# Tuning a nanobody against a bacterial ankyrin repeat domain-containing protein

The starting design is a nanobody that rests its CDR2 and CDR3 loops, along with part of its framework, against a largely helical target. That target is a bacterial ankyrin repeat domain-containing protein, or possibly one domain of it.

Target sequence: MADDRDGTPPGGLNPNALTPADAARLLSKAGGKTVLADLIEADLADGAPTNADGTINLVHYAAWLVQGMARGD

Starting nanobody: EVQLVESGGGLVKPGGSLRLSCAASGFPFSLSSLAWFRQAPGKEREFVSKISRRGNTHYADSVKGRFTISRDNAKNSLYLQMNSLRAEDTAVYYCARILRGIFGFDIIWGQGTLVTVSS

Structure prediction before any mutation:
């Protein structure tokens, strides 16, 4: 049974260390629009920030997206 | 108006090769991220490959090593070289422009070109 007492999301997701699939799922839910994991992986190939183990910090990724929008990409 | 017009689809035998082209107009092609998607009969449209404005590429695992995406900014054209084709590559292939948002991607689709891989 999921336990929310320390702020950890149910199901074992860690927003500081997400796989591309989990990041896609969380962003899709947050924005109400489907986010494809392959496009997140394409962003990683294009320089989006990752942790040393290749997982995604959601806040760092979102910041990178905002910067890219300012540059028109 | 944004236009993306694919060509180069056809019938090819397993193990064969095919090159798809996409002629683009109505937007600053050289500043845009471009992609190929495909939709097999009875399946949802799936990602194939993306190339950024800087030329960085990414491929779905199912096509990595067999497909090569490229762009020619002088001709406003996107290409997909498909080698070692398999029956499961049979699909309508779509050229796409990828527009990024904070919580998702907006995708502008071409009309599609049919690729059939069959003995």
């Amino acid at each position: 049974m999921a336990d929310d007492r320390d702020g950890t999301p149910p199901g074992g997701l860690n927003p500081n260390a997400l796989t591309p699939a989990d990041a896609a799922r969380l962003l899709s839910k947050a924005g109400g629009k489907t986010v494809l994991a392959d496009l997140i992986e394409a962003d990683l190939a294009d320089g989006a920030p990752t942790n040393a183990d290749g997982t995604i910090n959601l806040v760092h990724y979102a910041a990178w997206l905002v910067q890219g929008m300012a540059r028109g990409d | 108006e944004v236009q993306l017009v694919e060509s180069g689809g056809g019938l090819v035998k397993p193990g064969g090769s095919l090159r798809l082209s996409c002629a683009a107009s109505g937007f600053p092609f050289s500043l845009s991220s471009l992609a190929w998607f495909r939709q097999a009969p009875g399946k949802e449209r799936e990602f194939v490959s993306k190339i950024s404005r800087r030329g960085n590429t990414h491929y779905a695992d199912s096509v990595k090593g067999r497909f090569t995406i490229s762009r020619d900014n002088a001709k406003n054209s996107l290409y997909l070289q498909m080698n070692s084709l398999r029956a499961e590559d049979t699909a309508v292939y779509y050229c796409a422009r990828i527009l990024r948002g904070i919580f998702g991607f907006d995708i502008i689709w071409g009309q599609g070109t049919l690729v059939t891989v069959s003995s």

Residues are numbered sequentially along each chain, not by an antibody scheme. All structures here are computed, and each outcome is a calculated assessment of the interface rather than a measurement.

The binder's framework residues Phe37 and Phe47 cover target Leu36, Asp38 and Leu39. CDR2 meets the acidic target residues Asp43 and Asp46, while CDR3 spreads over a mostly nonpolar surface that includes target Val35, Leu39, Leu65 and Met69. Each variant is built on, and compared with, the best design so far, called the working design.

## 1. Arg100 to Tyr

What happens when Arg100, in the binder's CDR3, becomes an uncharged aromatic Tyr?

Result: The calculation strongly favors this variant, which becomes the working design. Arg100 forms salt bridges with target Asp43 and Asp73 and lies against Trp64 and Leu65. Tyr gives up both bridges, hydrogen bonds to target Asp43 and rests on Leu65, Gly68 and Met69. It may fit this helix face better while still offering the acid a polar partner.

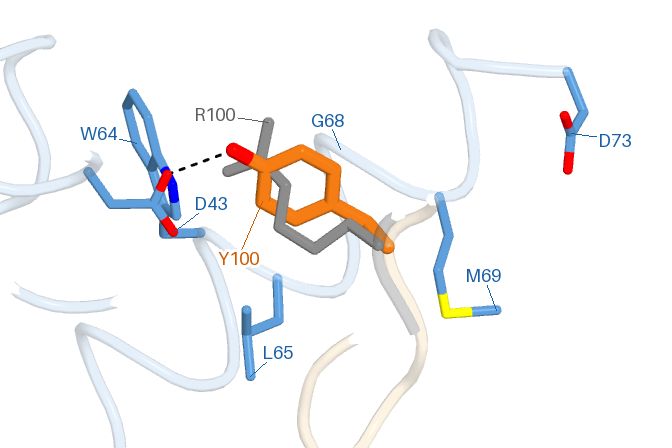
Arg100 to Tyr, with the old side chain in gray, the new one in orange, and target residues including Asp43, Leu65 and Asp73 in blue. In every panel, a dashed line is a polar contact in that particular model; a bond that most other predictions lack is treated as absent in the text.

## 2. Phe103 to Gly and Phe105 to Tyr

How does CDR3 fare with one ring removed and a hydroxyl added to another?

Result: The pair is strongly disfavored. Gly103 loses the contact Phe makes with target Ala30 and Gly31. Tyr105 keeps its ring's contacts and adds hydrogen bonds, including to target Asp43 and Tyr61, while binder Ile98 leaves target Leu39. Lost nonpolar contact may outweigh the new bonds, but neither edit is isolated.

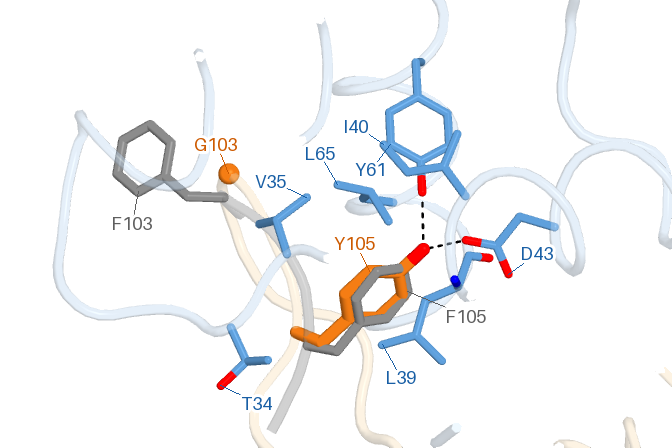
Phe103 to Gly and Phe105 to Tyr, with target Val35, Leu39, Asp43 and Tyr61.

## 3. Ile102 to Asn and Ile107 to Val

What if one CDR3 isoleucine turns polar and another gets shorter?

Result: The calculation strongly disfavors the change. In the working design, Ile102 lies against target Met69 and Ile107 only grazes target Leu39. The variant cannot be placed reliably on the target, so a poor match between polar Asn and the methionine is only a possibility.

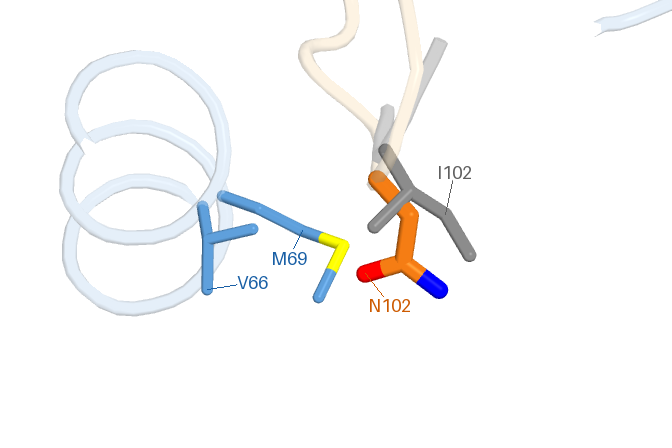
Ile102 to Asn, with target Val66 and Met69.

## 4. His58 to Tyr and Phe105 to Tyr

What comes of placing one tyrosine in CDR2 and another in CDR3?

Result: This variant is disfavored by a wide margin. Tyr58 covers target Glu41 and Ala42 just as His does. Tyr105 retains contact with target Val35, Leu39, Asp43 and Leu65, and adds hydrogen bonds to Asp43, Tyr61 and the Leu39 backbone. These apparent gains leave the outcome unexplained.

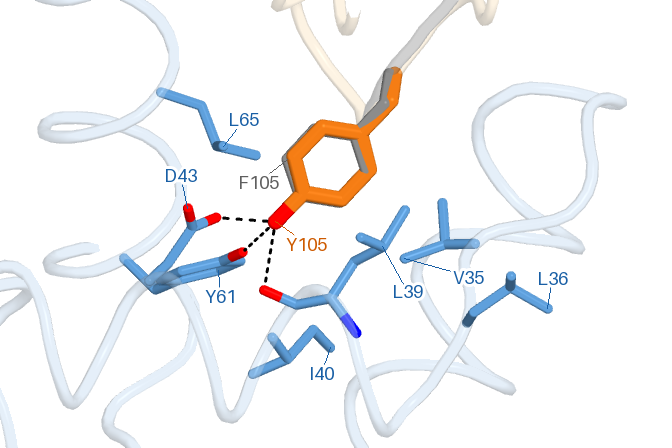
Phe105 to Tyr, with target Leu39, Asp43, Tyr61 and Leu65.

## 5. Lys50 to Ala and His58 to Phe

How does the design respond to a less polar CDR2?

Result: The edits are strongly disfavored, and no dependable bound arrangement emerges. Ala cannot make the salt bridge that joins Lys50 to target Asp43, and Phe removes the polar atoms from the ring beside target Glu41 and Ala42. The missing bridge is a plausible cause, though it is not tested alone.

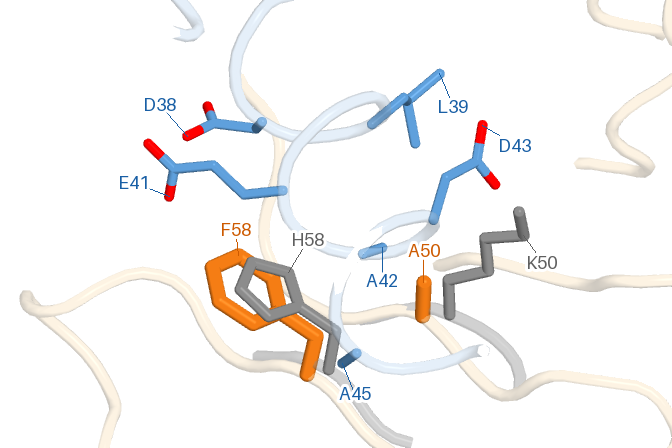
Lys50 to Ala and His58 to Phe, with target Glu41, Ala42 and Asp43.

## 6. Tyr100 to Gly and Phe103 to Arg

What follows when two CDR3 rings give way to a glycine and a positive charge?

Result: The calculation strongly disfavors this pair and cannot position the binder with confidence. Gly has no side chain to replace Tyr100 against target Asp43, Leu65 and Met69, and Arg brings charge where Phe103 meets target Ala30 and Gly31. Either change could undermine the loop's fit.

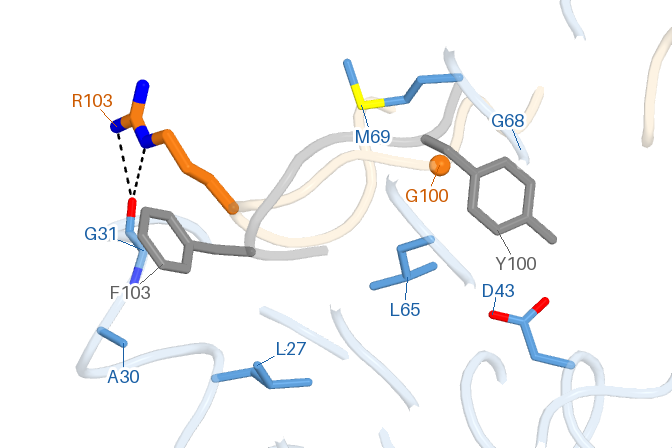
Tyr100 to Gly and Phe103 to Arg, with target Ala30, Gly31, Asp43 and Leu65.

## 7. Gly101 to Ile and Phe105 to His

What if CDR3 gains a branched side chain at 101 and a smaller, polar ring at 105?

Result: The variant is favored, and both edits join the working design. His105 stays on target Leu39 and hydrogen bonds to Asp43, giving up Phe's contact with Val35 and Leu65. Ile101, like the Gly before it, only brushes the target, while binder Tyr100 gains contact with target Trp64. The benefit could come from the new bond, a stiffer loop or both.

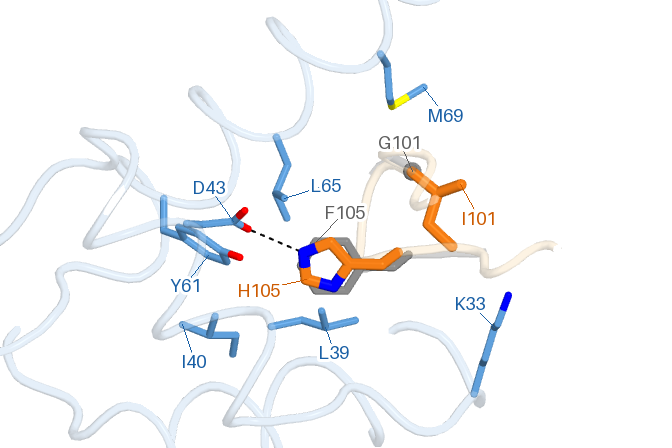
Gly101 to Ile and Phe105 to His, with target Lys33, Leu39, Asp43 and Leu65.

## 8. Arg53 to Ser and Asp106 to Met

What is the effect of removing a charge from each of CDR2 and CDR3?

Result: The calculation has no clear preference, so the working design stays. Ser53 removes a positive charge near target Arg71, while Met106 gives up a salt bridge to target Lys33. Relieved repulsion may offset lost attraction, or neither may matter much.

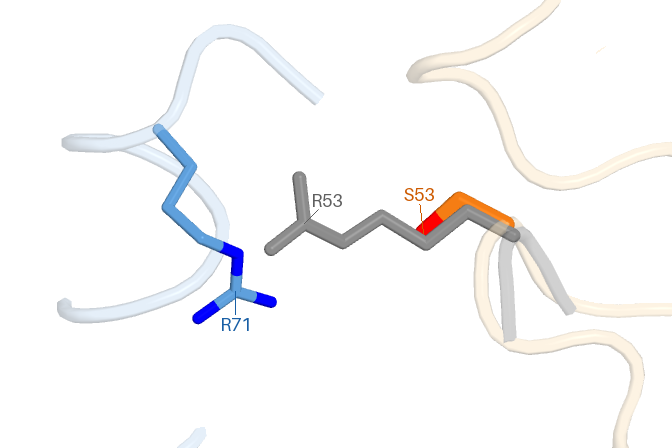
Arg53 to Ser, with target Arg71.

## 9. Tyr100 to Lys and Ile102 to Pro

How does CDR3 do with a flexible positive side chain and a rigid proline?

Result: The calculation favors the pair, and both are carried forward. Lys100 loses Tyr's hydrogen bond to target Asp43 but still lies along Trp64, Leu65, Gly68 and Met69. It also gains a salt bridge and a backbone hydrogen bond with target Asp73. Pro102 settles on target Met69, which Ile only skims by this stage, and binder Phe103 reaches target Leu27. Adding a charge pair while keeping nonpolar contact may help, though the two edits cannot be credited separately.

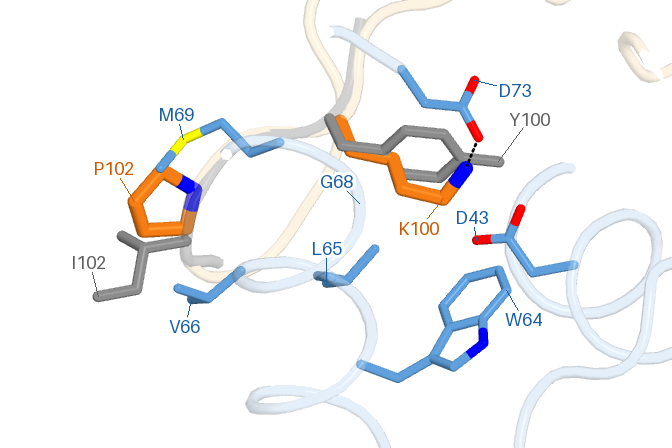
Tyr100 to Lys and Ile102 to Pro, with target Trp64, Leu65, Met69 and Asp73.

## 10. Arg53 to Tyr

Does it matter if an aromatic ring replaces this CDR2 arginine?

Result: The edit is neither favored nor disfavored, and it is not kept. Tyr preserves the contact with target Asp73 and removes the like charge near target Arg71, which suggests that this repulsion costs little.

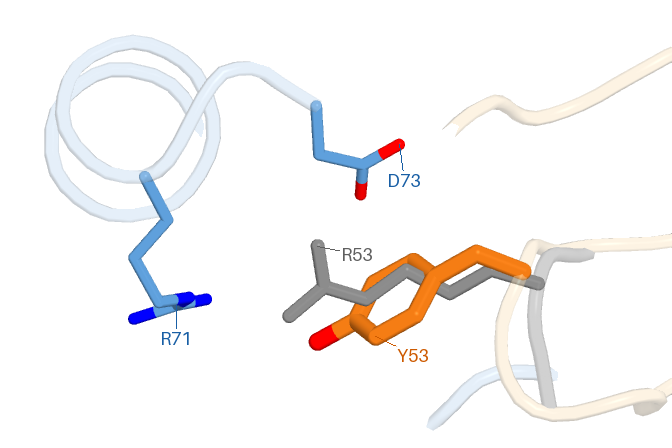
Arg53 to Tyr, with target Arg71 and Asp73.

## 11. His58 to Tyr and His105 to Tyr

What happens when the histidines in CDR2 and CDR3 both become tyrosine?

Result: The variant comes out about level, and both histidines stay. Tyr58 keeps contact with target Glu41 and Ala42. Tyr105 adds target Val35, Leu65 and a hydrogen bond to Tyr61, while binder Asn56 loses some contact with target Asp46. The same tyrosines are strongly disfavored in variant 4, so the surrounding loop and the residue being replaced appear to matter.

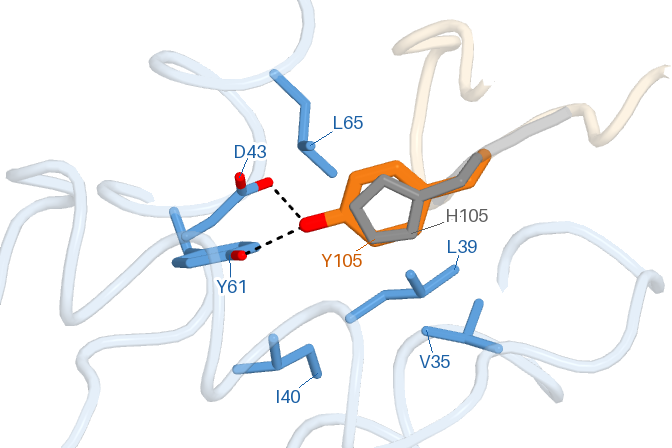
His105 to Tyr, with target Val35, Asp43, Tyr61 and Leu65.

## 12. Gly104 to Ile

What does a bulky nonpolar side chain do at this CDR3 glycine?

Result: This single edit is strongly disfavored. Gly104 sits just within reach of target Val35 and Leu65, and with Ile there the model finds no trustworthy placement for the binder. The site probably lacks room for a large side chain, or needs a backbone shape that glycine adopts more easily.

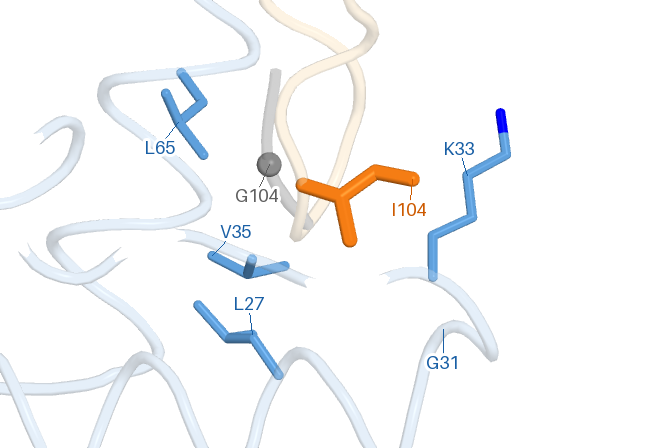
Gly104 to Ile, with target Leu27, Val35 and Leu65.

## 13. His58 to Lys

How does a positive charge fare at position 58 of CDR2?

Result: The calculation is essentially indifferent, and His58 remains. Lys keeps the contacts with target Glu41 and Ala42 and adds a salt bridge to Glu41. The cost of shedding water and ordering a flexible chain may cancel that gain.

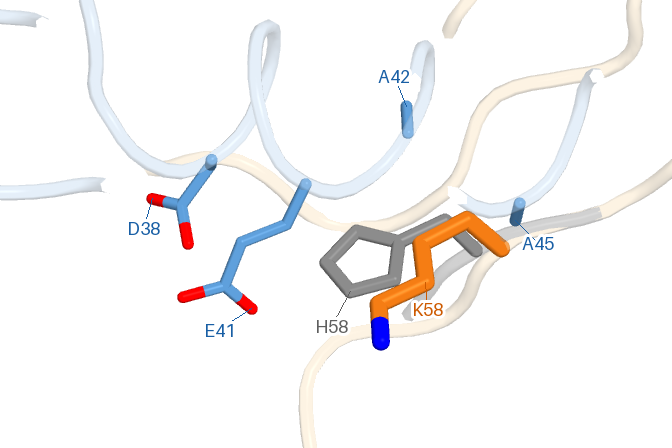
His58 to Lys, with target Asp38, Glu41 and Ala42.

## 14. Lys100 to Asn and Ile107 to Trp

What if CDR3 takes a short amide at 100 and a large ring at 107?

Result: The combination is disfavored. Asn100 hydrogen bonds to the backbone of target Leu65 but loses the Asp73 salt bridge and contact with Trp64, Gly68 and Met69. Trp107 adds target Leu36 to its Leu39 contact, while binder Ile98 loses Leu39 and binder His58 gains bonds to target Asp38. The shorter reach at 100 may be responsible, but Trp could contribute.

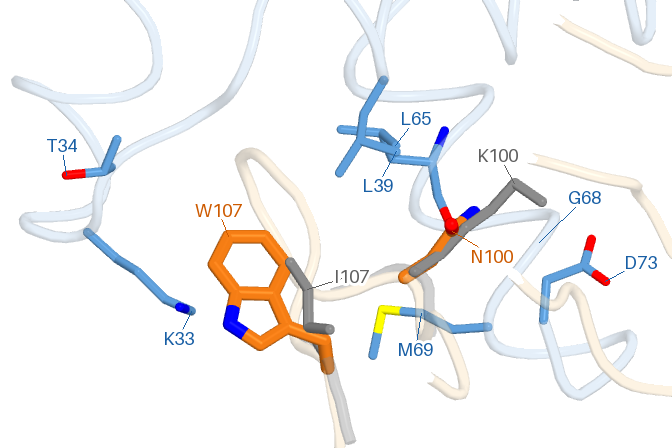
Lys100 to Asn and Ile107 to Trp, with target Leu39, Leu65, Met69 and Asp73.

## 15. Ser52 to Asn and Gly104 to Tyr

What comes of enlarging a small residue in each of CDR2 and CDR3?

Result: The calculation strongly disfavors the variant and leaves its bound position uncertain. In the working design, Ser52 hydrogen bonds to target Asp46, and Gly104 lies near target Val35 and Leu65. Given variant 12, bulk at 104 is the likelier problem, although Asn52 may add to it.

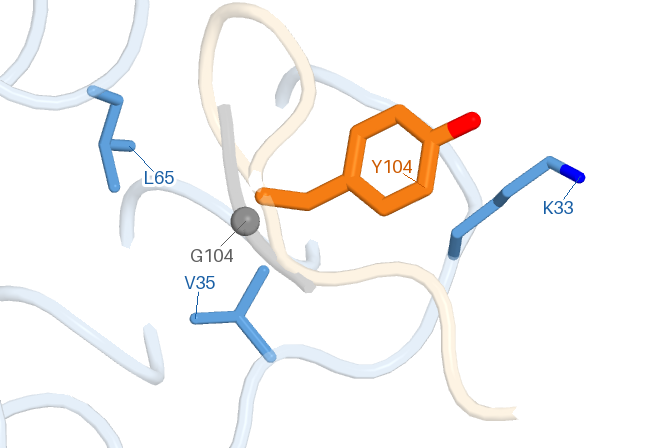
Gly104 to Tyr, with target Lys33, Val35 and Leu65.

## 16. Ser33 to Thr and Lys100 to Arg

How do two conservative edits, in CDR1 and CDR3, affect the design?

Result: They are heavily disfavored. Binder Ser33 grazes target Asp73, and Thr makes no lasting contact. Arg100 keeps the salt bridge to target Asp73 but loses Met69 and brings its charge near Arg71. Binder Ser52 and Asn56 also sit less closely on target Asp46. Together with variant 1, this suggests that Arg's broad tip fits poorly here, though Thr33 is not tested alone.

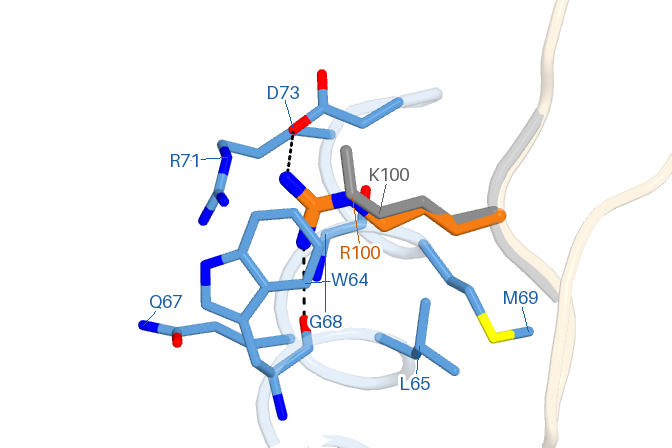
Lys100 to Arg, with target Trp64, Met69, Arg71 and Asp73.

## 17. His105 to Tyr

What does tyrosine do at this CDR3 position with no accompanying edit?

Result: Neither residue is clearly favored, so His105 stays. Both touch target Leu39 and hydrogen bond to Asp43. Tyr also reaches target Val35, Leu65 and Tyr61, showing that extra contacts need not improve predicted binding.

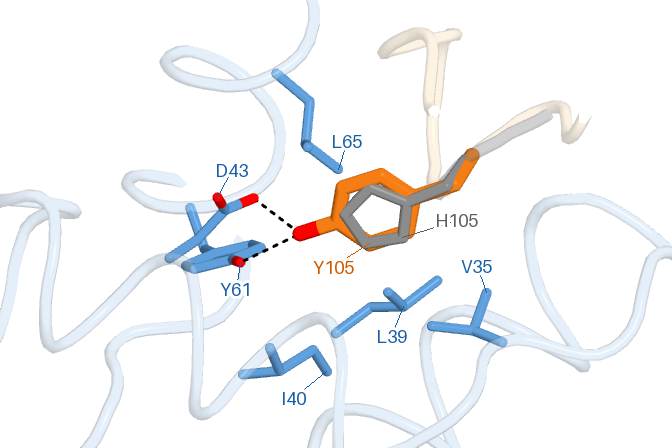
His105 to Tyr, with target Val35, Leu39, Asp43 and Tyr61.

## 18. Arg54 to Lys and Asn56 to Gly

What if CDR2 swaps one positive residue for another and drops an amide?

Result: The calculation rates the two designs about equally, and the edits are not adopted. Arg54's salt bridge and Asn56's hydrogen bond to target Asp46 both vanish, and neither replacement holds on to the target. These polar links may contribute little overall, perhaps because water competes for them.

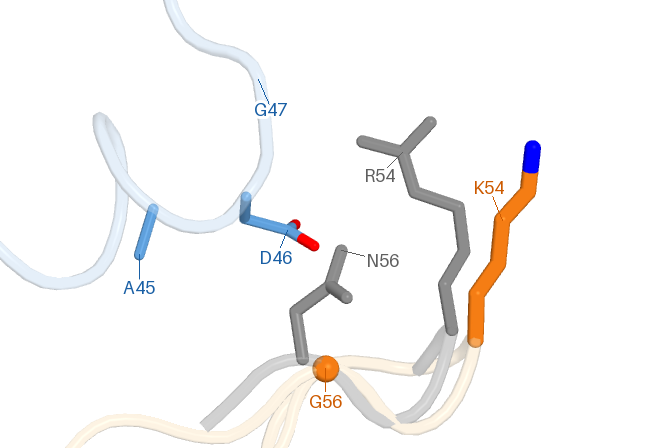
Arg54 to Lys and Asn56 to Gly, with target Ala45, Asp46 and Gly47.

## The resulting design and what the target wants

The best design is variant 9, which the calculation strongly favors over the start and models with a confident interface. Its net edits all lie in CDR3: Arg100 to Lys, Gly101 to Ile, Ile102 to Pro and Phe105 to His.

Final nanobody: EVQLVESGGGLVKPGGSLRLSCAASGFPFSLSSLAWFRQAPGKEREFVSKISRRGNTHYADSVKGRFTISRDNAKNSLYLQMNSLRAEDTAVYYCARILKIPFGHDIIWGQGTLVTVSS

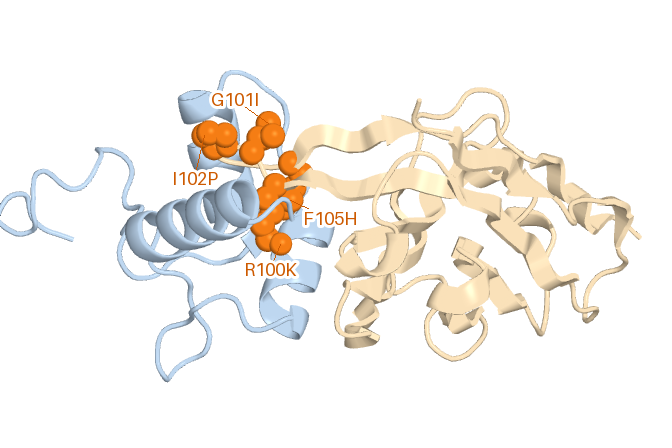
The whole final complex, with the target in pale blue, the binder in pale orange and the side chains that differ from the start as orange spheres.

The predictions favor a CDR3 that covers the target's nonpolar helix faces while meeting nearby acids. At binder position 100, that means a side chain long enough to lie along target Leu65, Gly68 and Met69, ending in a polar group: Tyr reaching target Asp43 or, alongside Pro102, Lys reaching target Asp73. In the final loop, His and Tyr serve about equally at 105, each touching target Leu39 and bonding to Asp43.

The favored design also keeps Phe103 against target Leu27, Ala30 and Gly31, Lys50 paired with target Asp43, and framework Phe37 and Phe47 over target Leu36 and Leu39. Support for Phe103 and Lys50 comes only from paired edits, and the framework residues are untested. Binder positions 53, 54, 56, 58 and 106 accept some substitutions with little predicted change.

The predictions argue against bulk at Gly104 and against Arg at 100, and less directly against short side chains at 100 or removing the ring at 103. They give little reason to add a hydrogen bond or salt bridge for its own sake, since the fit of the whole loop appears to count for more.